# Shaping a minibinder against an eCIS core domain-containing protein

An isoleucine on a greasy helix is the landmark of this site, with side chains from two binder helices closing around it in the starting model. It belongs to our target, an eCIS core domain-containing protein from Bacteroidota. The binder is an 89-residue minibinder.

Target sequence: MNYFRIKENSFIARLAAGKLRAKNVAMVIGRTIYLYGVTSPAFLADEHWVRHELKHIEQYQRYGVLKFLFKYLVQSIKHGYYNNPLEKEARAAENDAAILARFVLKPKDQGQV

Starting binder: MFEYDEDAENDEEKEKLAERIEKRFEEIEAIAENGELTKEDLFDASSLFLYAGKLYKKVKNGDPELREFVRKLLKKILIFNIQNVAAPR

In silico complex, binder last:
């Protein structure tokens, strides 16, 4: 069984939110989904959004953290954010009803902010 | 174009590689502050992230001062790439 974690009020997600001019951001590194502008319950209620981010976790596991981030950066330069093949795959996964069943949310710890 | 030395074996060679990565990154930071980054600069920033990450794996169980220097450098390069490479233009 695969797993993921959530961290709220993340500095690194805040940086991405500013650049994207987005009010709510979720950013995946490894197995952790970093949130800015949205609470864990609100994020989890948006199942398409959750599926999207879980696909990025699967991509991290496929390539490894360092290689995935490098590939993501290169593909973003070549194709732009929207047409990045890694983002296209994650958007397609929003309709994957099975992906949630492949993951368990690790319990929220008290130090997460 | 920056050339990564896959064969850096001792701490002196690793330190020199870290300094070369830092120097090129500082050049890219200066370009970003004073002008427009070219596509080549963006590919270099992405490559520097990869190279700093590879170097960190080589130094993380070694000399504490070199490890910390590379860790901080890697973090700075990651943040730069998030702000300047990953976001839509």
């Amino acid at each position: 069984m695969n797993y993921f974690r959530i961290k709220e009020n993340s500095f690194i997600a805040r940086l991405a939110a500013g650049k994207l001019r987005a009010k709510n951001v979720a950013m995946v590194i490894g197995r952790t989904i970093y949130l800015y502008g949205v609470t864990s319950p609100a994020f989890l209620a948006d199942e398409h959004w959750v599926r999207h981010e879980l696909k990025h976790i699967e991509q991290y596991q496929r390539y490894g953290v360092l290689k995935f981030l490098f590939k993501y950066l290169v593909q973003s330069i070549k194709h732009g954010y929207y047409n990045n093949p890694l983002e296209k795959e994650a958007r397609a996964a929003e309709n994957d009803a099975a992906i949630l069943a492949r993951f368990v949310l690790k319990p929220k710890d008290q130090g997460q902010v | 174009m920056f050339e990564y030395d896959e064969d850096a074996e001792n701490d002196e060679e690793k330190e020199k590689l870290a300094e070369r990565i830092e120097k090129r990154f500082e050049e890219i930071e200066a370009i970003a502050e004073n002008g427009e980054l070219t596509k080549e600069d963006l590919f270099d920033a992405s490559s520097l992230f990869l190279y700093a990450g590879k170097l960190y794996k080589k130094v993380k169980n070694g000399d504490p001062e070199l490890r910390e220097f590379v860790r901080k450098l890697l973090k700075k390069i990651l943040i730069f790439n998030i702000q300047n490479v990953a976001a839509p233009r």

That isoleucine is the target's Ile77. The binder's second helix lies along the target surface running from Leu66 to Lys78, while its third helix and the tail beyond also reach the target's Ile12 and Lys19.

Every structure and every change in binding here is computed, not measured. All swaps are in the binder. Each mutant is built on the best design so far, called the baseline, and replaces it only if predicted to bind better.

## 1. Gly53 to Asp

In the predictions, Gly53 to Asp appears to compromise binding severely. The glycine, in the second helix, only grazes the target's Leu66, and with aspartate there is no reliable model of the complex. A plausible reading is that the swap pushes a charged group against a hydrocarbon side chain, where it loses water and finds no partner.

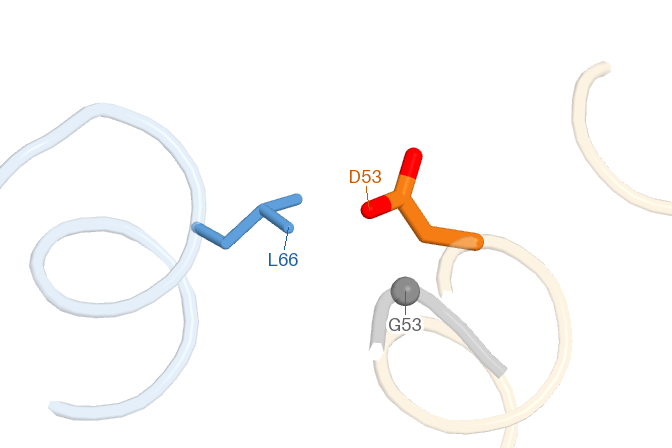
Gly53 to Asp beside the target's Leu66, with the old side chain gray, the new one orange and target residues blue. In every panel, a dashed line is a polar contact in that particular model; the text goes by what most predictions agree on, which may be fewer bonds.

## 2. Phe49 to Ala

The Phe49 to Ala mutant is set against the baseline, and its predicted binding is far inferior. The phenylalanine ring extends from the second helix to rest against the target's Leu66 and Leu69. Alanine keeps only a methyl group, which probably leaves those leucines uncovered, and the binder no longer docks convincingly.

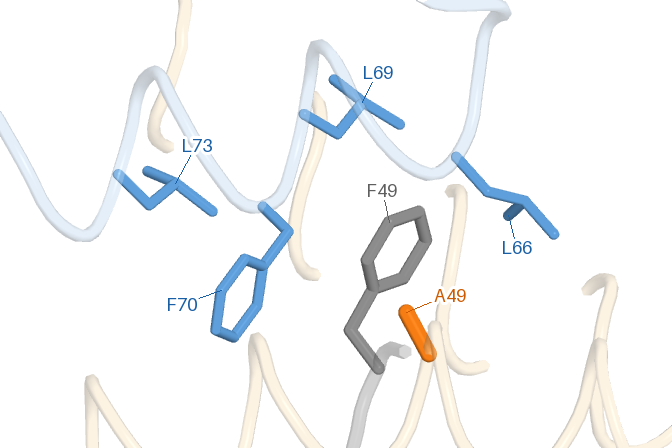
Phe49 to Ala, with the target's Leu66, Leu69, Phe70 and Leu73.

## 3. Lys39 to Phe

The binder is altered by Lys39 to Phe, and its modelled grip is greatly loosened. The lysine, also in the second helix, leans on the target's Ile77, presumably through its flexible carbon chain. Phenylalanine looks like a natural partner for isoleucine, yet no dependable pose emerges. The contacts do not explain this, though a rigid ring may simply fit badly here.

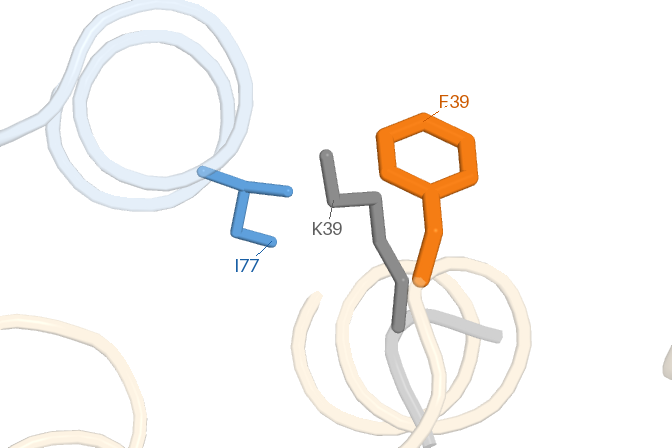
Lys39 to Phe next to the target's Ile77.

## 4. Ser46 to Thr, Ser47 to Pro and Gln83 to Leu

Carrying Ser46 to Thr, Ser47 to Pro and Gln83 to Leu, the binder is predicted to be much weaker than the baseline. Beforehand, Ser46 nestles against the target's Phe70 and Leu73, Ser47 brushes Phe70, and Gln83 in the third helix makes a backbone hydrogen bond to the target's Lys19. Afterwards, the binder's placement is uncertain. Proline within a helix is a natural suspect because it interrupts backbone hydrogen bonding, but the three swaps cannot be separated.

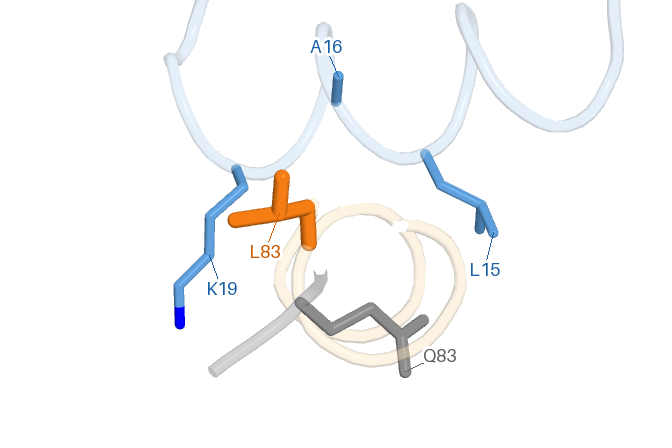
Gln83 to Leu laid onto the earlier pose, with the target's Leu15, Ala16 and Lys19.

## 5. Lys39 to Glu, Lys57 to Arg and Ala87 to Leu

As a variant of the baseline, the mutant with Lys39 to Glu, Lys57 to Arg and Ala87 to Leu is expected to bind about equally well. Glu39 keeps the contact with the target's Ile77, and Arg57 settles against the target's Leu66, which lysine only skims.

In the tail, Ala87 touches the target's Lys19, whereas Leu87 meets the target's Met27, Ile29 and Leu69 and makes a backbone hydrogen bond to its Tyr72. The binder's Phe43 also reaches the target's Val74, and binder Val85 and Pro88 gain backbone hydrogen bonds to target Lys19 and Val28, respectively. These additions bring no net predicted gain, possibly because the swaps offset one another, so none is kept.

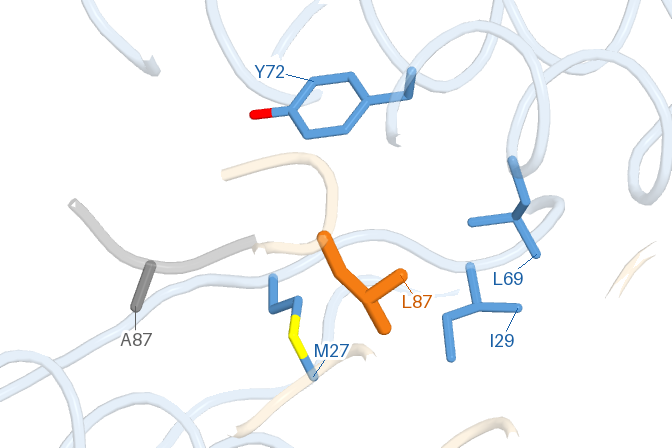
Ala87 to Leu, with the old binder laid onto the new pose beside the target's Met27, Ile29, Leu69 and Tyr72.

## 6. Pro88 to Ala

The computed consequence of Pro88 to Ala is preserved binding. Neither residue holds a lasting contact with the target from this tail position, which probably explains the indifference. The binder's Phe43 again picks up the target's Val74, with no evident benefit.

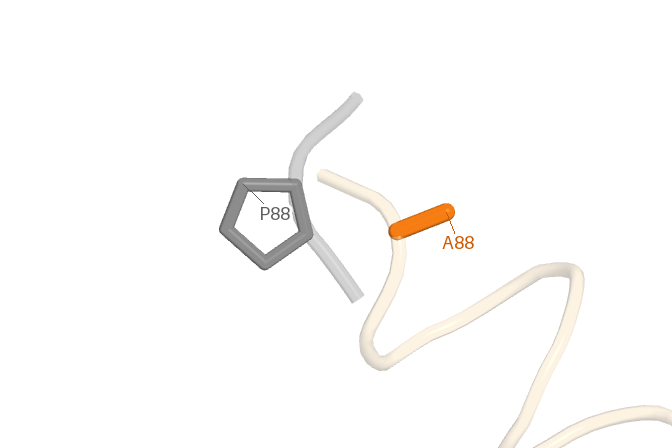
Pro88 to Ala, with the old binder laid onto the new pose and no target residue near enough to draw.

## 7. Pro88 to Asn

In the models, Pro88 to Asn appears to be neutral. Asparagine offers an amide capable of hydrogen bonding, but like proline it finds no steady partner. The contact between binder Phe43 and target Val74 recurs, and the starting design remains the baseline.

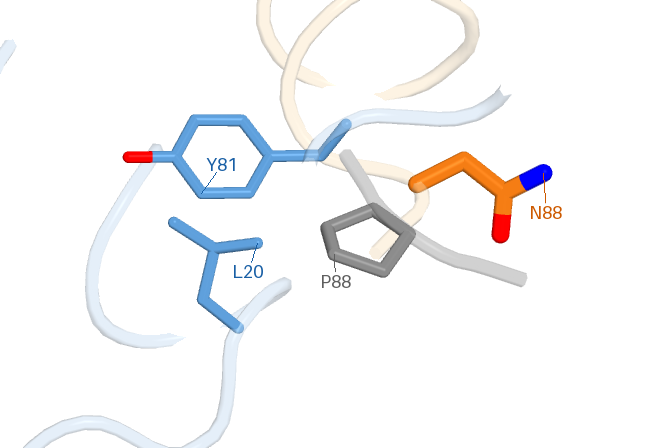
Pro88 to Asn, with the target's Leu20 and Tyr81.

## 8. Ser46 to Trp, Lys57 to Tyr and Ile82 to Trp

The mutant with Ser46 to Trp, Lys57 to Tyr and Ile82 to Trp is compared with the baseline, and its computed binding is much poorer. Large aromatics replace the serine beside the target's Phe70 and Leu73, the lysine near its Leu66, and the third-helix isoleucine against its Ile12. No credible complex results. Crowding is a reasonable guess, although no single ring can be blamed.

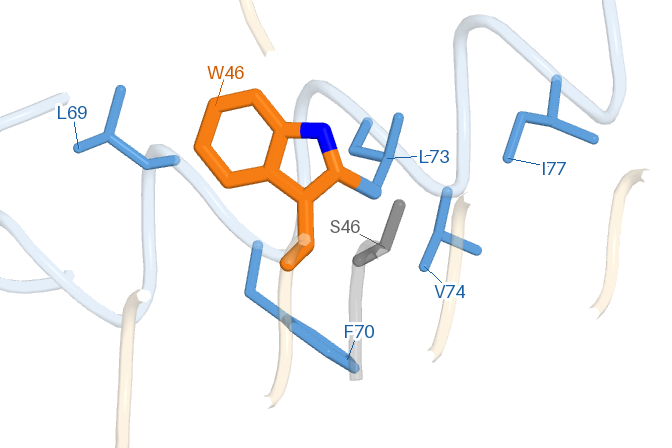
Ser46 to Trp among the target's Leu69, Phe70, Leu73, Val74 and Ile77.

## 9. Leu50 to Arg

Leu50 to Arg is predicted to loosen the binder's hold drastically. The leucine sits in the second helix against the target's Leu66 and Phe70, and with arginine the model cannot settle on a pose. Arginine has ample length, but its charged tip is probably a poor cover for this oily patch.

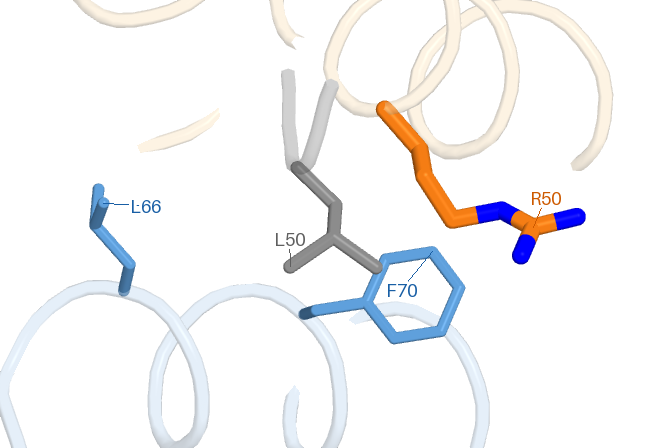
Leu50 to Arg facing the target's Leu66 and Phe70.

## 10. Leu50 to Ala

With Leu50 to Ala, the binder is expected to be far weaker than the baseline. Leucine's contacts with the target's Leu66 and Phe70 again give way to an uncertain pose, this time without any added charge. Together, the two mutants suggest that this position needs both bulk and a largely nonpolar surface.

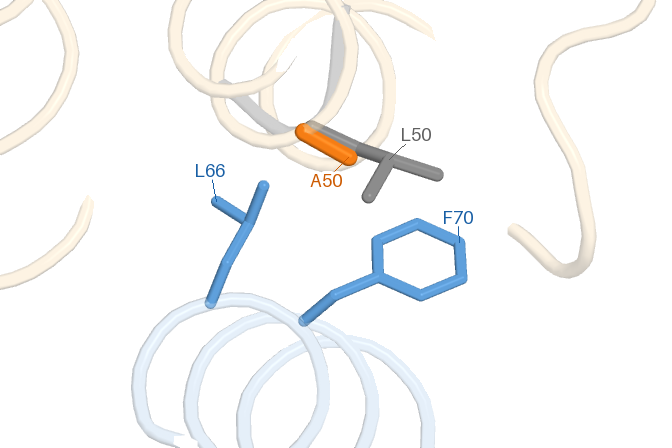
Leu50 to Ala laid onto the earlier pose, with the target's Leu66 and Phe70.

## 11. Ser46 to Ile

Relative to the baseline, Ser46 to Ile makes a much weaker predicted binder. Serine's neighbours on the target, Phe70 and Leu73, are hydrophobic, so isoleucine seems chemically apt, yet it yields no trustworthy docking. The likely problem is space: where two helices approach closely, a branched side chain can hold them apart.

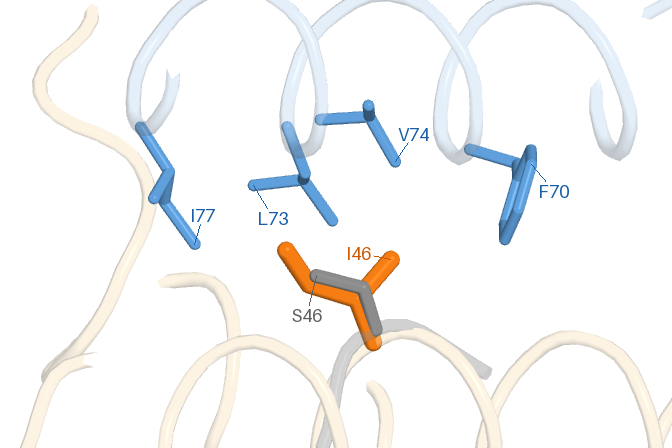
Ser46 to Ile, with the target's Phe70, Leu73, Val74 and Ile77.

## 12. Phe49 to Glu, Leu78 to Ser and Ala86 to Leu

The predicted result of Phe49 to Glu, Leu78 to Ser and Ala86 to Leu is greatly weakened binding. In the baseline, Phe49 covers the target's Leu66 and Leu69. Leu78, in the third helix, just reaches the target's Ile12, and Ala86, in the tail, lightly touches its Tyr72, Leu73 and Ser76. The mutant has no well-defined pose. Losing the ring could be enough, as mutant 2 suggests, but the other swaps may contribute.

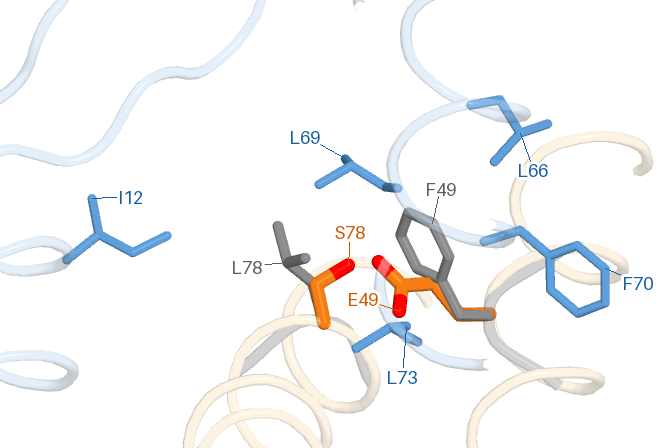
Phe49 to Glu and Leu78 to Ser laid onto the earlier pose, with the target's Ile12, Leu66, Leu69, Phe70 and Leu73.

## 13. Ala87 to Trp

By the calculations, Ala87 to Trp appears to boost binding greatly, and this mutant becomes the baseline. Where alanine touches the target's Lys19, tryptophan lies against its Met27, Ile29 and Leu69. The new side chain hydrogen bonds to the backbone of target Val28, and the residue also makes a backbone hydrogen bond to target Tyr72.

Nearby, binder Pro88 forms a backbone-to-backbone hydrogen bond with that same Val28, and binder Ala86 rests on Tyr72. Binder Phe43 also reaches target Val74. The indole, a broad nonpolar ring with a hydrogen bond donor, seems to anchor the tail. Leucine reaches the same patch in mutant 5 without a net gain, but it lacks the donor and comes with other swaps.

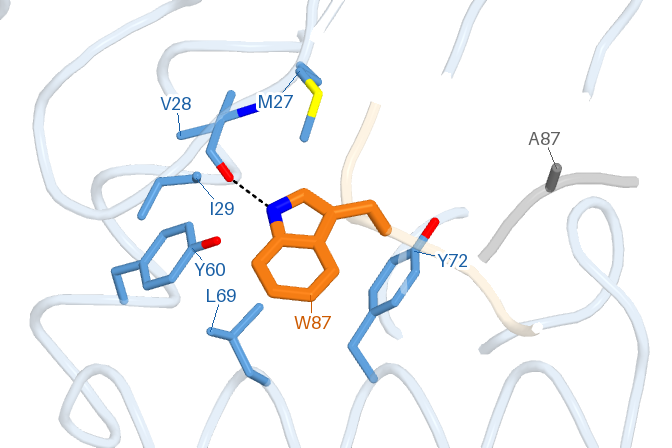
Ala87 to Trp, with the old binder laid onto the new pose beside the target's Met27, Val28, Ile29, Tyr60, Leu69 and Tyr72.

## 14. Leu42 to Val, Phe43 to Ile and Ser46 to Lys

Set against the new baseline, the mutant with Leu42 to Val, Phe43 to Ile and Ser46 to Lys has far inferior modelled binding. Leu42 and Phe43 flank the target's Ile77, with Phe43 also spanning its Val74 and Lys78. Both shrink, while a long, charged residue replaces the serine facing the target's Phe70 and Leu73. The binder is no longer placed reliably, perhaps through lost packing, crowding or both.

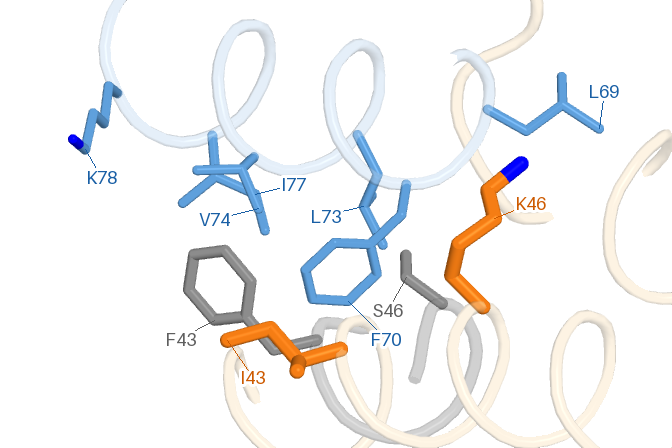
Ser46 to Lys and Phe43 to Ile, with the target's Leu69, Phe70, Leu73, Val74, Ile77 and Lys78.

## 15. Ser46 to Ala, Leu50 to Tyr and Trp87 to Ile

The binder is altered by Ser46 to Ala, Leu50 to Tyr and Trp87 to Ile, and its predicted grip is tightened. All three swaps pass into the baseline. Ala46 retains the target's Phe70 and Leu73, staying small while shedding a hydroxyl. Tyr50 retains the target's Leu66 and Phe70, now with an aromatic face.

Ile87 keeps the target's Met27 and the backbone hydrogen bond to its Tyr72, but gives up Ile29, Leu69 and the bond to Val28. The binder's Ile82 also loses touch with the target's Met27. These contacts do not explain the gain. A better fit along the second helix may outweigh the losses, but the credit belongs to the set.

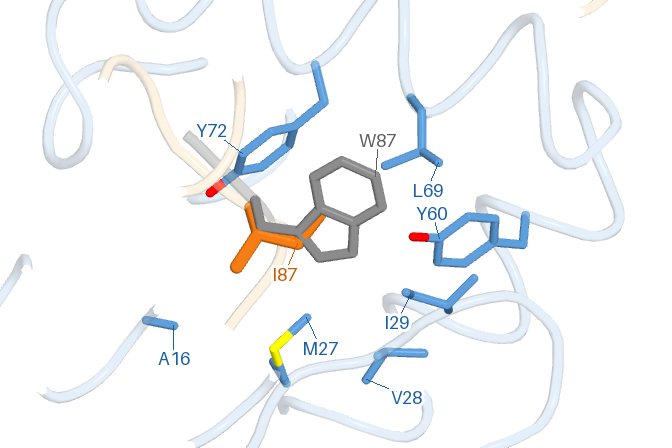
Trp87 to Ile, with the target's Ala16, Met27, Val28, Ile29, Tyr60, Leu69 and Tyr72.

## 16. Pro88 to Val

Carrying Pro88 to Val, the binder is predicted to be weaker than the baseline, so the proline stays. By now Pro88 is tucked among the target's His56, Tyr60, Phe68, Leu69 and Tyr72, with its backbone bonded to that of target Val28. Valine holds no stable contact, and the neighbouring binder residue Arg89 loses the target's Leu20 and Met27 and a backbone hydrogen bond to its His52.

Mutants 6 and 7 replace this proline at no predicted cost, but in a design where it is unengaged. Once the tail is seated, the rigid ring probably helps hold it in place.

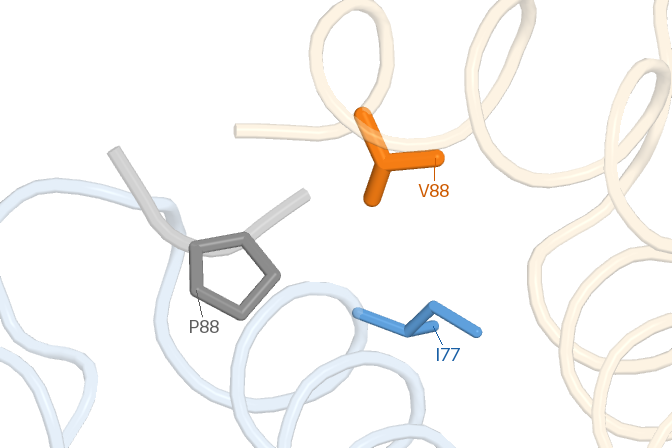
Pro88 to Val, with the old binder laid onto the new pose and the target's Ile77 drawn.

## The final design

The best design overall is mutant 15, which differs from the start by Ser46 to Ala, Leu50 to Tyr and Ala87 to Ile. It is predicted to bind far better than the starting binder, with a confidently modelled interface.

Final binder: MFEYDEDAENDEEKEKLAERIEKRFEEIEAIAENGELTKEDLFDAASLFYYAGKLYKKVKNGDPELREFVRKLLKKILIFNIQNVAIPR

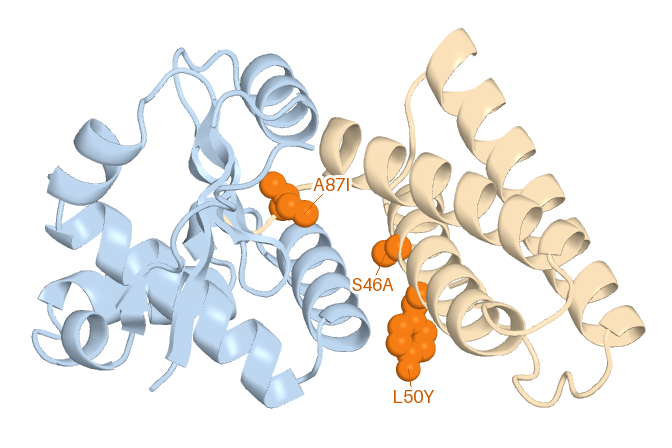
The whole final complex, with the target pale blue, the binder pale orange and the side chains that differ from the start as orange spheres.

## What this target wants from a binder

The predictions favor a closely fitted, mostly nonpolar face on the binder's second helix. Position 49 suits an aromatic ring over the target's Leu66 and Leu69, and position 50 suits leucine or tyrosine over its Leu66 and Phe70. Position 46 does best when small, as serine or alanine. Binder Leu42 and Phe43 enclose the target's Ile77, although neither is tested alone.

The third helix adds nonpolar support in the final model. Binder Ile79 and Ile82 cover the target's Ile12, Leu15 and Ala16, while binder Val85 and the polar Asn81 meet its Leu73.

The models also favor a seated tail. That means a sizeable hydrophobic residue at 87 against the target's Met27: tryptophan on its own, or isoleucine alongside Ala46 and Tyr50. It also means proline at 88, among the target's aromatic rings. Binder Arg89 then lies against the target's Leu20, Met27 and Tyr81 and hydrogen bonds with its His52, Tyr81 and Glu87.

The predictions argue against bulk at binder position 46, trimming 49 or 50 to alanine, arginine at 50, aspartate at 53, phenylalanine at 39, and valine at 88 once the tail is engaged.